A helical surface that mixes acidic and hydrophobic side chains poses a chemical problem: a binder must cover the nonpolar groups without stripping water from carboxylates and leaving them unpaired. The target here, a RelE/ParE family toxin of a type II toxin-antitoxin system from Acidobacteriota, presents such a surface to an antibody Fv. All structures and outcomes are model predictions, untested by experiment.

Target sequence: MRVVFSSAAERDVKRALDFYLDEAGAEVADDFIDCLEAKLDRIKTNPEIYRVVAKDLRRAELDRYPYSIVYRIVNKSLIRVTTVRHHKQHPDFGLRR

Starting design: VH: EVQLVESGGGLVQPDGSLRLSCAVSGYSSSSKFWMNWIRQTPGKGLEWVASVSTSGTTRYNPSVKGRITISRDGSKNTFYLQMNSLRAEDTAVYYCAKGLTDRLLHSFAVWGQGTLVTVSS VL: DIQLTQSPSSLSASVGDRVTITCRASKSVYKLFYNLLNWYQQKPGRAPKLLIYAANRLQSGVPSRFSGSGSGTDFTLTISSLQPEDFATYYCQQGSDLPYTFGQGTKVEIK

Computed backbone of the complex, before any changes:
């Protein structure tokens, strides 16, 4: 099972990392990446573990950070992350991507 | 404040051995980072030699692999560079340097003062 | 191995000048959402000092007259108004691929 990020999702992750680098430091930014990768590993192991929230999109919340991964199962071997959203953004942010 | 102090440099004969030490203070025992050795030849640039992570993973420049070993002591406050079968091209100032992060950014944020190794008969 | 080539190898400039140093990588240094290209300053007899990391991020304690830019393979260090204390040699370094590599250096001399 492979995971790919859309261009929008890559920009979302970079925005979050830039925020933590600026406001909390490099160790926190590293921990954010660890947390993101751990959740992606969970999704790869069981892609359907998180419920559909709109059409074919699913949402997984990060454990230690107020962010969610929005993804779709493209096929048996491919997951696409469409959005990485902060919880204080509008609930349907990125769901029309 | 993180501080690094190298020691163990000096004059050594070709095919000789030398162990460099890097004493580290001012970091949290729970921190994850890489310790690196970088060398600089007189009048030439910088060359990365080896790294060891706080989890014990090692990385080596192919140019020195098989002759040089990086390690961390049991107290976790000292890092070593064991150099064997030394050659003239190993003559350099050797720095230890702490990485900025464990995985995201591979930059050398804190450096020691350096220790000179001279390989000559 | 990713080779880094700096230009110029040396330069002379006056206090107040804008100084630009370039670093070209033999392949992209983009990894994990960042361009992993760092800049260091080294004064004679001293260890290198990190100035810029991830291409354009200023290290803590470094004056704002230093800035970095670029992406992929082409990067630039700029000193907006050269000061007497900026006399040094500057190095780029990539953290994208092992072995980590440095540029050959650029010596900045004050007229």
């Amino acid at each position: 099972m492979r995971v790919v990020f859309s261009s929008a999702a890559e920009r979302d992750v970079k925005r979050a990392l830039d925020f933590y680098l600026d406001e909390a430091g490099a160790e926190v930014a590293d921990d954010f990446i660890d947390c993101l990768e751990a959740k992606l590993d969970r999704i790869k192991t069981n892609p359907e573990i998180y419920r559909v929230v709109a059409k074919d999109l699913r949402r997984a919340e990060l454990d230690r950070y107020p962010y969610s991964i929005v993804y779709r199962i493209v096929n048996k071997s491919l997951i696409r992350v469409t959005t990485v959203r902060h919880h204080k953004q509008h609930p349907d942010f990125g769901l029309r991507r | 404040e993180v501080q690094l102090v190298e020691s163990g440099g000096g004059l050594v004969q070709p095919d000789g051995s030398l162990r460099l030490s890097c004493a580290v203070s001012g970091y949290s025992s729970s921190s994850k980072f890489w310790m690196n050795w970088i060398r600089q030849t007189p009048g030439k640039g910088l060359e990365w030699v080896a790294s060891v992570s706080t989890s014990g993973t090692t990385r080596y420049n192919p140019s020195v692999k098989g002759r040089i070993t990086i390690s961390r002591d049991g107290s976790k406050n000292t890092f070593y560079l064991q150099m064997n079968s030394l050659r003239a091209e190993d003559t350099a100032v050797y720095y230890c340097a702490k990485g900025l992060t464990d995985r995201l950014l591979h930059s050398f944020a804190v450096w020691g003062q350096g220790t000179l190794v001279t390989v000559s008969s | 191995d990713i080779q880094l080539t700096q230009s110029p190898s040396s330069l002379s400039a006056s206090v107040g000048d804008r100084v630009t140093i370039t670093c070209r990588a033999s392949k992209s240094v983009y990894k994990l959402f960042y361009n992993l290209l760092n800049w260091y300053q080294q004064k004679p007899g001293r260890a290198p000092k990190l100035l810029i990391y991830a291409a354009n991020r200023l290290q803590s304690g470094v004056p704002s007259r230093f800035s970095g830019s670029g992406s992929g393979t082409d990067f630039t260090l700029t000193i907006s108004s050269l000061q007497p204390e900026d006399f040094a040699t500057y190095y780029c370094q990539q953290g994208s691929d092992l072995p980590y590599t440095f540029g050959q250096g650029t010596k900045v001399e004050i007229k």

Numbering is sequential along each chain, not by an antibody scheme. Binder residues are marked heavy or light; all others belong to the target. Initially, heavy CDR-H3 lies against A26, D30, I33, D34 and E37, while light CDR-L1 and CDR-L2 cover the stretch from E10 to D22. Each design is made from the running best and compared with it.

## Design 1

With heavy T to S at position 101 and D to R at position 102, predicted binding improves. Heavy S101 hydrogen bonds to D30, where threonine only packs against A26 and D30. Heavy R102 keeps the backbone hydrogen bond to D30 and adds a salt bridge to D34. Both plausibly suit this acidic patch, though their contributions cannot be separated. This becomes the running best.

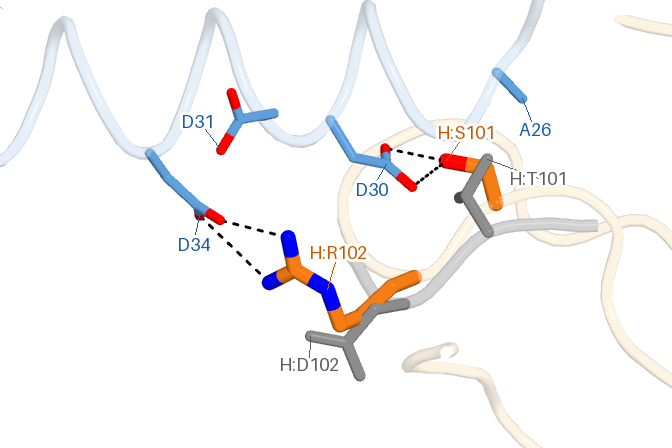
Heavy T101S and D102R near target D30 and D34, with old side chains gray, new ones orange and target residues blue. The close-ups each come from a single predicted structure, whose polar contacts are dashed; a bond that most other predictions lack is treated as absent in the text.

## Design 2

Four heavy mutations come together: L to F at position 100, R to K at 102, R to S at 103 and L to M at 104. Predicted binding drops sharply. Heavy S103 cannot replace the arginine's salt bridges to D34 and E37, and heavy K102 only grazes D30 and D34. Heavy F100 and M104 still pack, and heavy K98 gains a salt bridge to E27, but these apparently do not compensate.

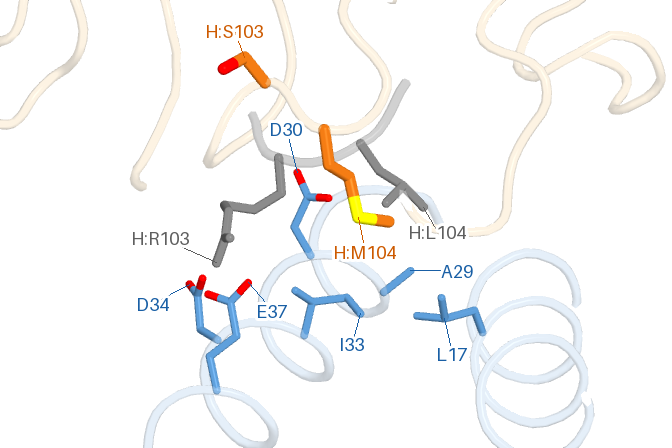
Heavy L104M and R103S near target L17, D30, I33, D34 and E37.

## Design 3

Introducing heavy S to K at position 101 and R to Y at 103 is expected to lower binding greatly. No reliable pose emerges, so the new contacts are unknown. The mutations remove the hydroxyl that bonds to D30 and the charge that pairs with D34 and E37, and either loss could matter.

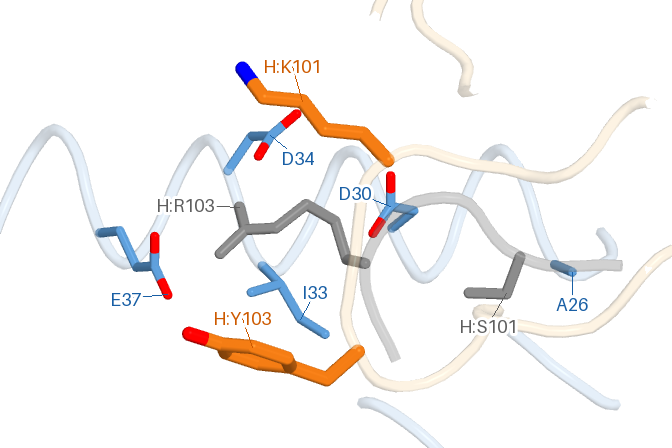
Heavy R103Y and S101K near target D30, D34 and E37.

## Design 4

With heavy L to E at position 100 and L to V at 104, plus light F to K at 33 and R to K at 57, predicted binding suffers severely. The complex cannot be placed with confidence. Charges replace heavy L100 and light F33, which pack against A26 and against E10 and V13 respectively, so lost nonpolar contact is one possible cause.

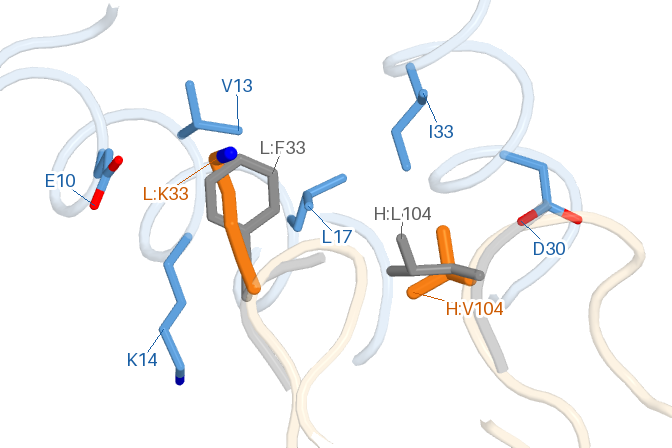
Light F33K and heavy L104V near target E10, V13, L17 and I33.

## Design 5

Under heavy L to M at position 100, S to T at 101 and R to D at 102, plus light L to R at 32, predicted binding stays about level. Heavy 101 and 102 revert to their starting residues, losing the serine hydrogen bond and the D34 salt bridge and putting like charge near D30. Light R32 makes a new salt bridge to E37, which, along with heavy M100, may offset this. The running best stands.

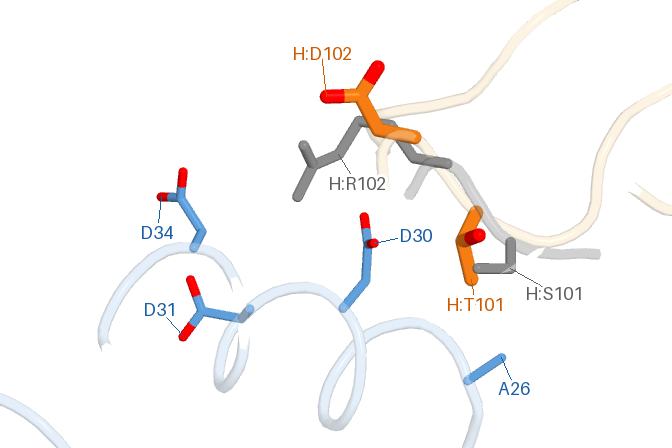
Heavy R102D and S101T near target A26, D30 and D34.

## Design 6

Introducing heavy L to F at position 104 should leave modelled binding essentially intact. The leucine packs on L17 and I33, and the phenylalanine on L21, A29, D30 and I33. This hydrophobic patch seems to accept a larger group without rewarding it, and leucine is retained.

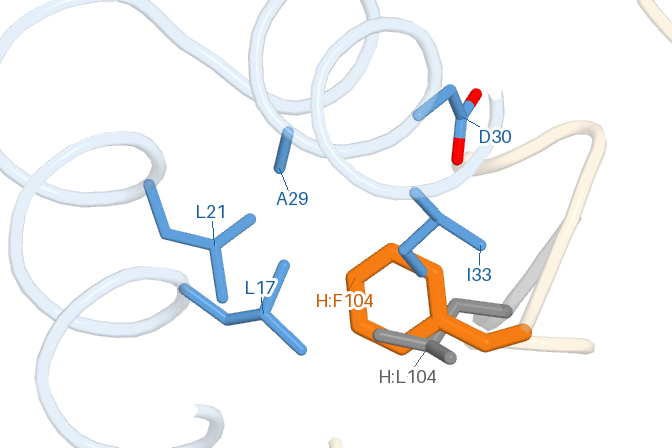
Heavy L104F near target L17, L21, A29 and I33.

## Design 7

With heavy S to V at position 31 and R to I at 102, predicted binding is largely unaffected. Heavy 31, in CDR-H1, only brushes E27 as either residue. Heavy I102 loses the D34 salt bridge but keeps its packing and backbone hydrogen bond with D30, suggesting that the charge is dispensable here. Neither mutation is carried forward.

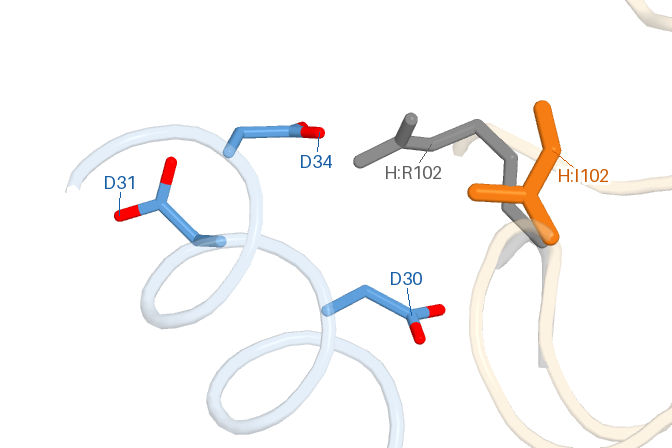
Heavy R102I near target D30 and D34.

## Design 8

When heavy L changes to M at position 100 alone, predicted binding goes up. The leucine packs against A26, whereas the more flexible methionine makes only slight contact, so the contacts do not explain the gain. This becomes the running best.

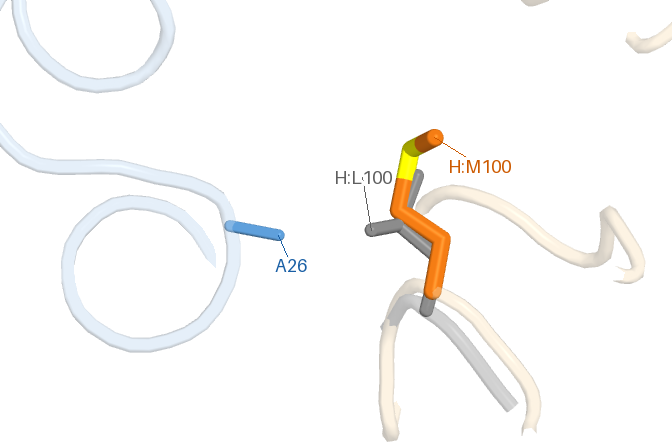
Heavy L100M near target A26.

## Design 9

Introducing heavy R to I at position 102 and R to Y at 103, with light F to W at 33 and R to P at 57, is predicted to lower binding substantially. The pose shifts. Heavy Y103 retains only packing on I33, heavy I102 and light P57 make no stable contact, and light W33 packs on E10, V13 and K14. Losing the salt bridges to D18, D22, D34 and E37 probably unanchors both chains.

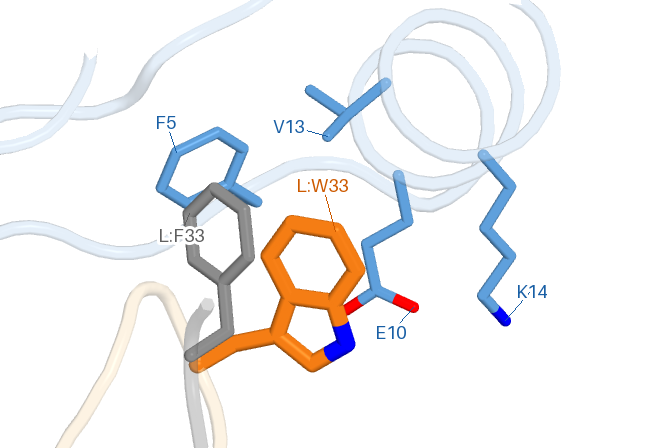
Light F33W near target F5, E10, V13 and K14, with the old binder laid onto the new pose.

## Design 10

With heavy S to R at position 101 and L to V at 104, predicted binding suffers badly. Heavy R101 gains a salt bridge to D34, but the serine's hydrogen bond to D30 disappears, as do the backbone bonds from heavy 102 and 104. The shorter heavy V104 reaches only I33, losing L17 and A29. An added charge pair apparently cannot replace the loop's close fit around D30.

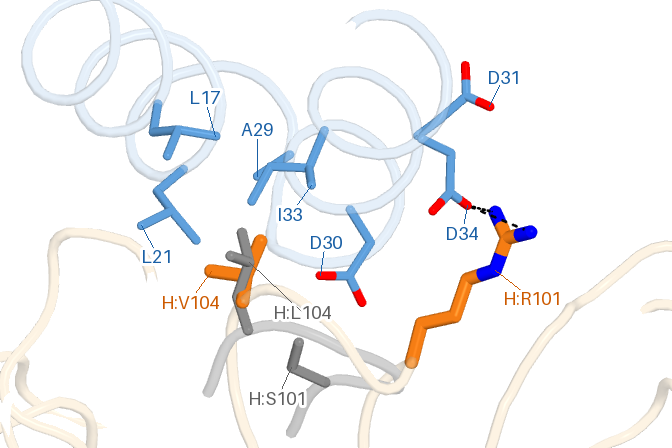
Heavy L104V and S101R near target L17, A29, D30, I33 and D34.

## Design 11

Under heavy S to D at position 101 and L to R at 105, predicted binding falls steeply. No dependable pose is found. In the previous arrangement, the aspartate would face the like charge of D30 and the arginine would replace a leucine resting on L21; either mismatch could be responsible.

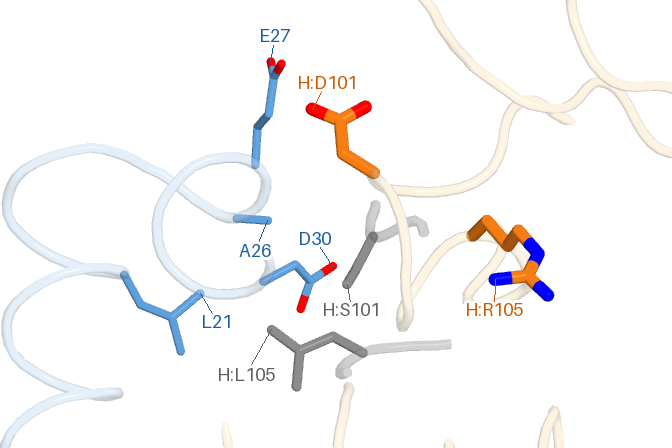
Heavy S101D and L105R near target L21 and D30.

## Design 12

Introducing heavy S to H at position 101, R to Y at 102 and R to K at 103, with light R to N at 57, is expected to weaken binding greatly. The pose is again uncertain. The serine that bonds to D30 and the arginine that pairs with D18 and D22 are both gone, but no single mutation can be blamed.

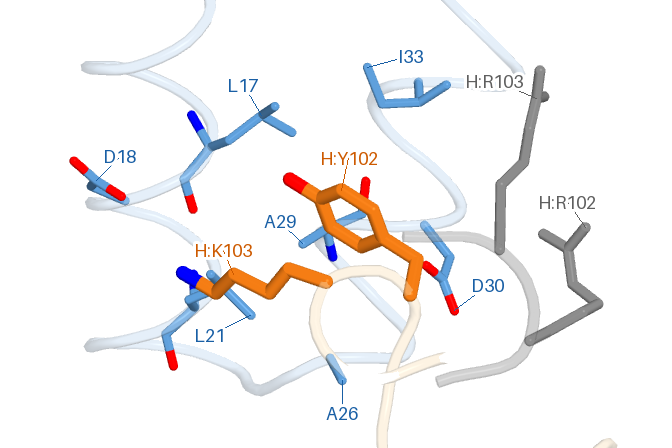
Heavy R103K and R102Y near target A29, D30 and I33, with the variant laid onto the earlier design's pose.

## Design 13

With heavy S to T at position 101 and R to F at 102, predicted binding suffers. Heavy T101 packs on A26 and D30 without the serine's hydrogen bond. Heavy F102 keeps the backbone bond to D30 but loses packing there and the D34 salt bridge. Since isoleucine is tolerated at heavy 102, lost charge alone is an unlikely explanation.

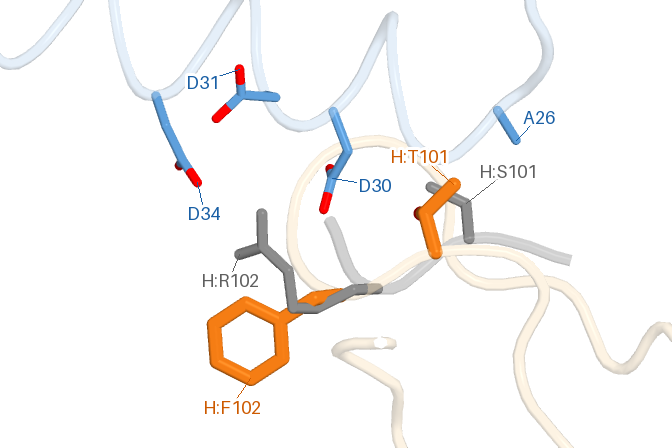
Heavy R102F and S101T near target A26, D30 and D34.

## Design 14

Under heavy S to D at position 55 and R to K at 103, plus light F to W at 33 and Y to K at 34, predicted binding goes up. Light W33 gives up L17 and I33 but reaches F5 and L36, keeps V13 and hydrogen bonds to E10. Light K34 replaces the tyrosine's hydrogen bonds to D18 with a salt bridge, still packing on L17. Nearby, light Y30 and L32 gain packing on K14 and I33 respectively.

Heavy K103 preserves the salt bridges to D34 and E37, while heavy 55, in CDR-H2, has no stable contact before or after. A closer CDR-L1 fit may explain the gain, though no mutation is isolated. All four enter the new running best.

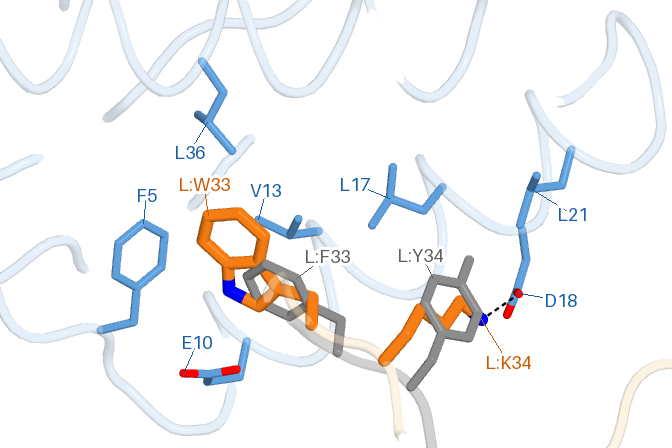
Light F33W and Y34K near target F5, E10, V13, L17, D18 and L36.

## Design 15

Introducing heavy S to R at position 31 and light R to N at 57 is predicted to lower binding. Heavy R31 turns a hydrogen bond with E27 into a salt bridge, but the shorter, neutral light N57 loses D18, D22 and L21 altogether. That loss probably outweighs the new pairing.

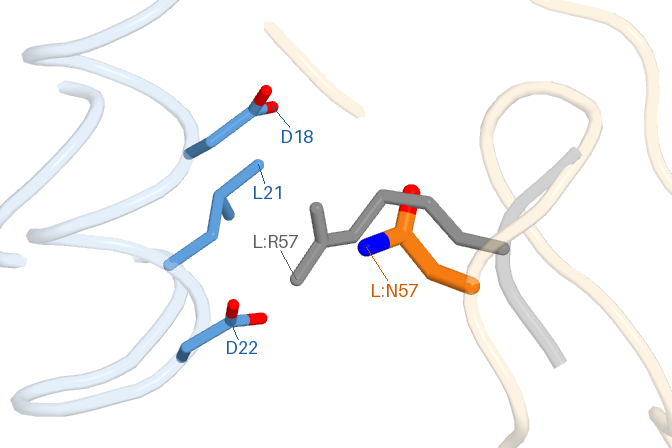
Light R57N near target D18, L21 and D22.

## Design 16

With light Y to F at position 30 and L to V at 32, predicted binding suffers greatly. Lacking the hydroxyl, light F30 loses the hydrogen bond to E10, and its packing on K14 goes too. Light V32 only skims L17 and I33, where leucine packs on I33. Light W33 also loses its E10 hydrogen bond and its L36 contact, suggesting that these loop residues position one another.

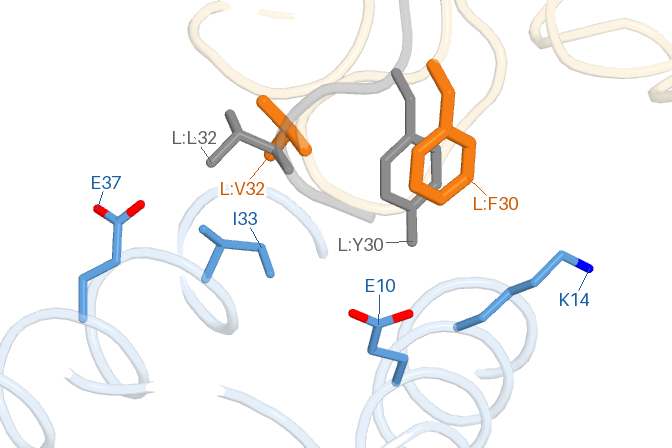
Light L32V and Y30F near target E10, K14 and I33.

## What the predictions favor

Design 14 is the overall best, with a confidently modelled interface and predicted binding far better than the start. It carries heavy D55, M100, S101, R102 and K103, and light W33 and K34.

Final design: VH: EVQLVESGGGLVQPDGSLRLSCAVSGYSSSSKFWMNWIRQTPGKGLEWVASVSTDGTTRYNPSVKGRITISRDGSKNTFYLQMNSLRAEDTAVYYCAKGMSRKLLHSFAVWGQGTLVTVSS VL: DIQLTQSPSSLSASVGDRVTITCRASKSVYKLWKNLLNWYQQKPGRAPKLLIYAANRLQSGVPSRFSGSGSGTDFTLTISSLQPEDFATYYCQQGSDLPYTFGQGTKVEIK

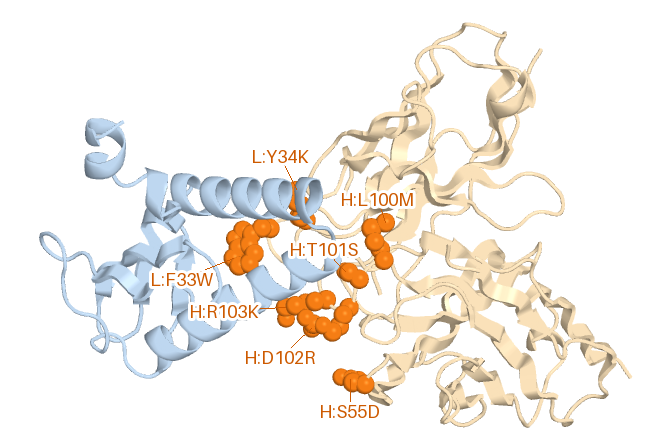
The final complex, with target pale blue, binder pale orange and side chains that differ from the start as orange spheres.

On the heavy chain, the predictions favor a small hydroxyl at 101 which, with the backbone of 102 to 104, surrounds D30. Position 103 suits arginine or lysine, pairing with D34 and E37, whereas charge at 102 appears optional. Position 104 takes leucine or phenylalanine against I33, and methionine is preferred to leucine at 100 for reasons the contacts leave open.

On the light chain, they favor R57 against D18 and D22, with K34 also meeting D18. Y30 and W33 offer aromatic surfaces that can also hydrogen bond to E10, and L32 covers I33.

The changes to avoid, inferred from combined mutations, are bulky or charged residues at heavy 101, neutral ones at heavy 103, replacement of light R57, and trimming of heavy L104 or of light Y30 and L32. Extra positive charge is not enough: the predictions favor it where it reaches a carboxylate while leaving hydrogen bonds and hydrophobic packing in place.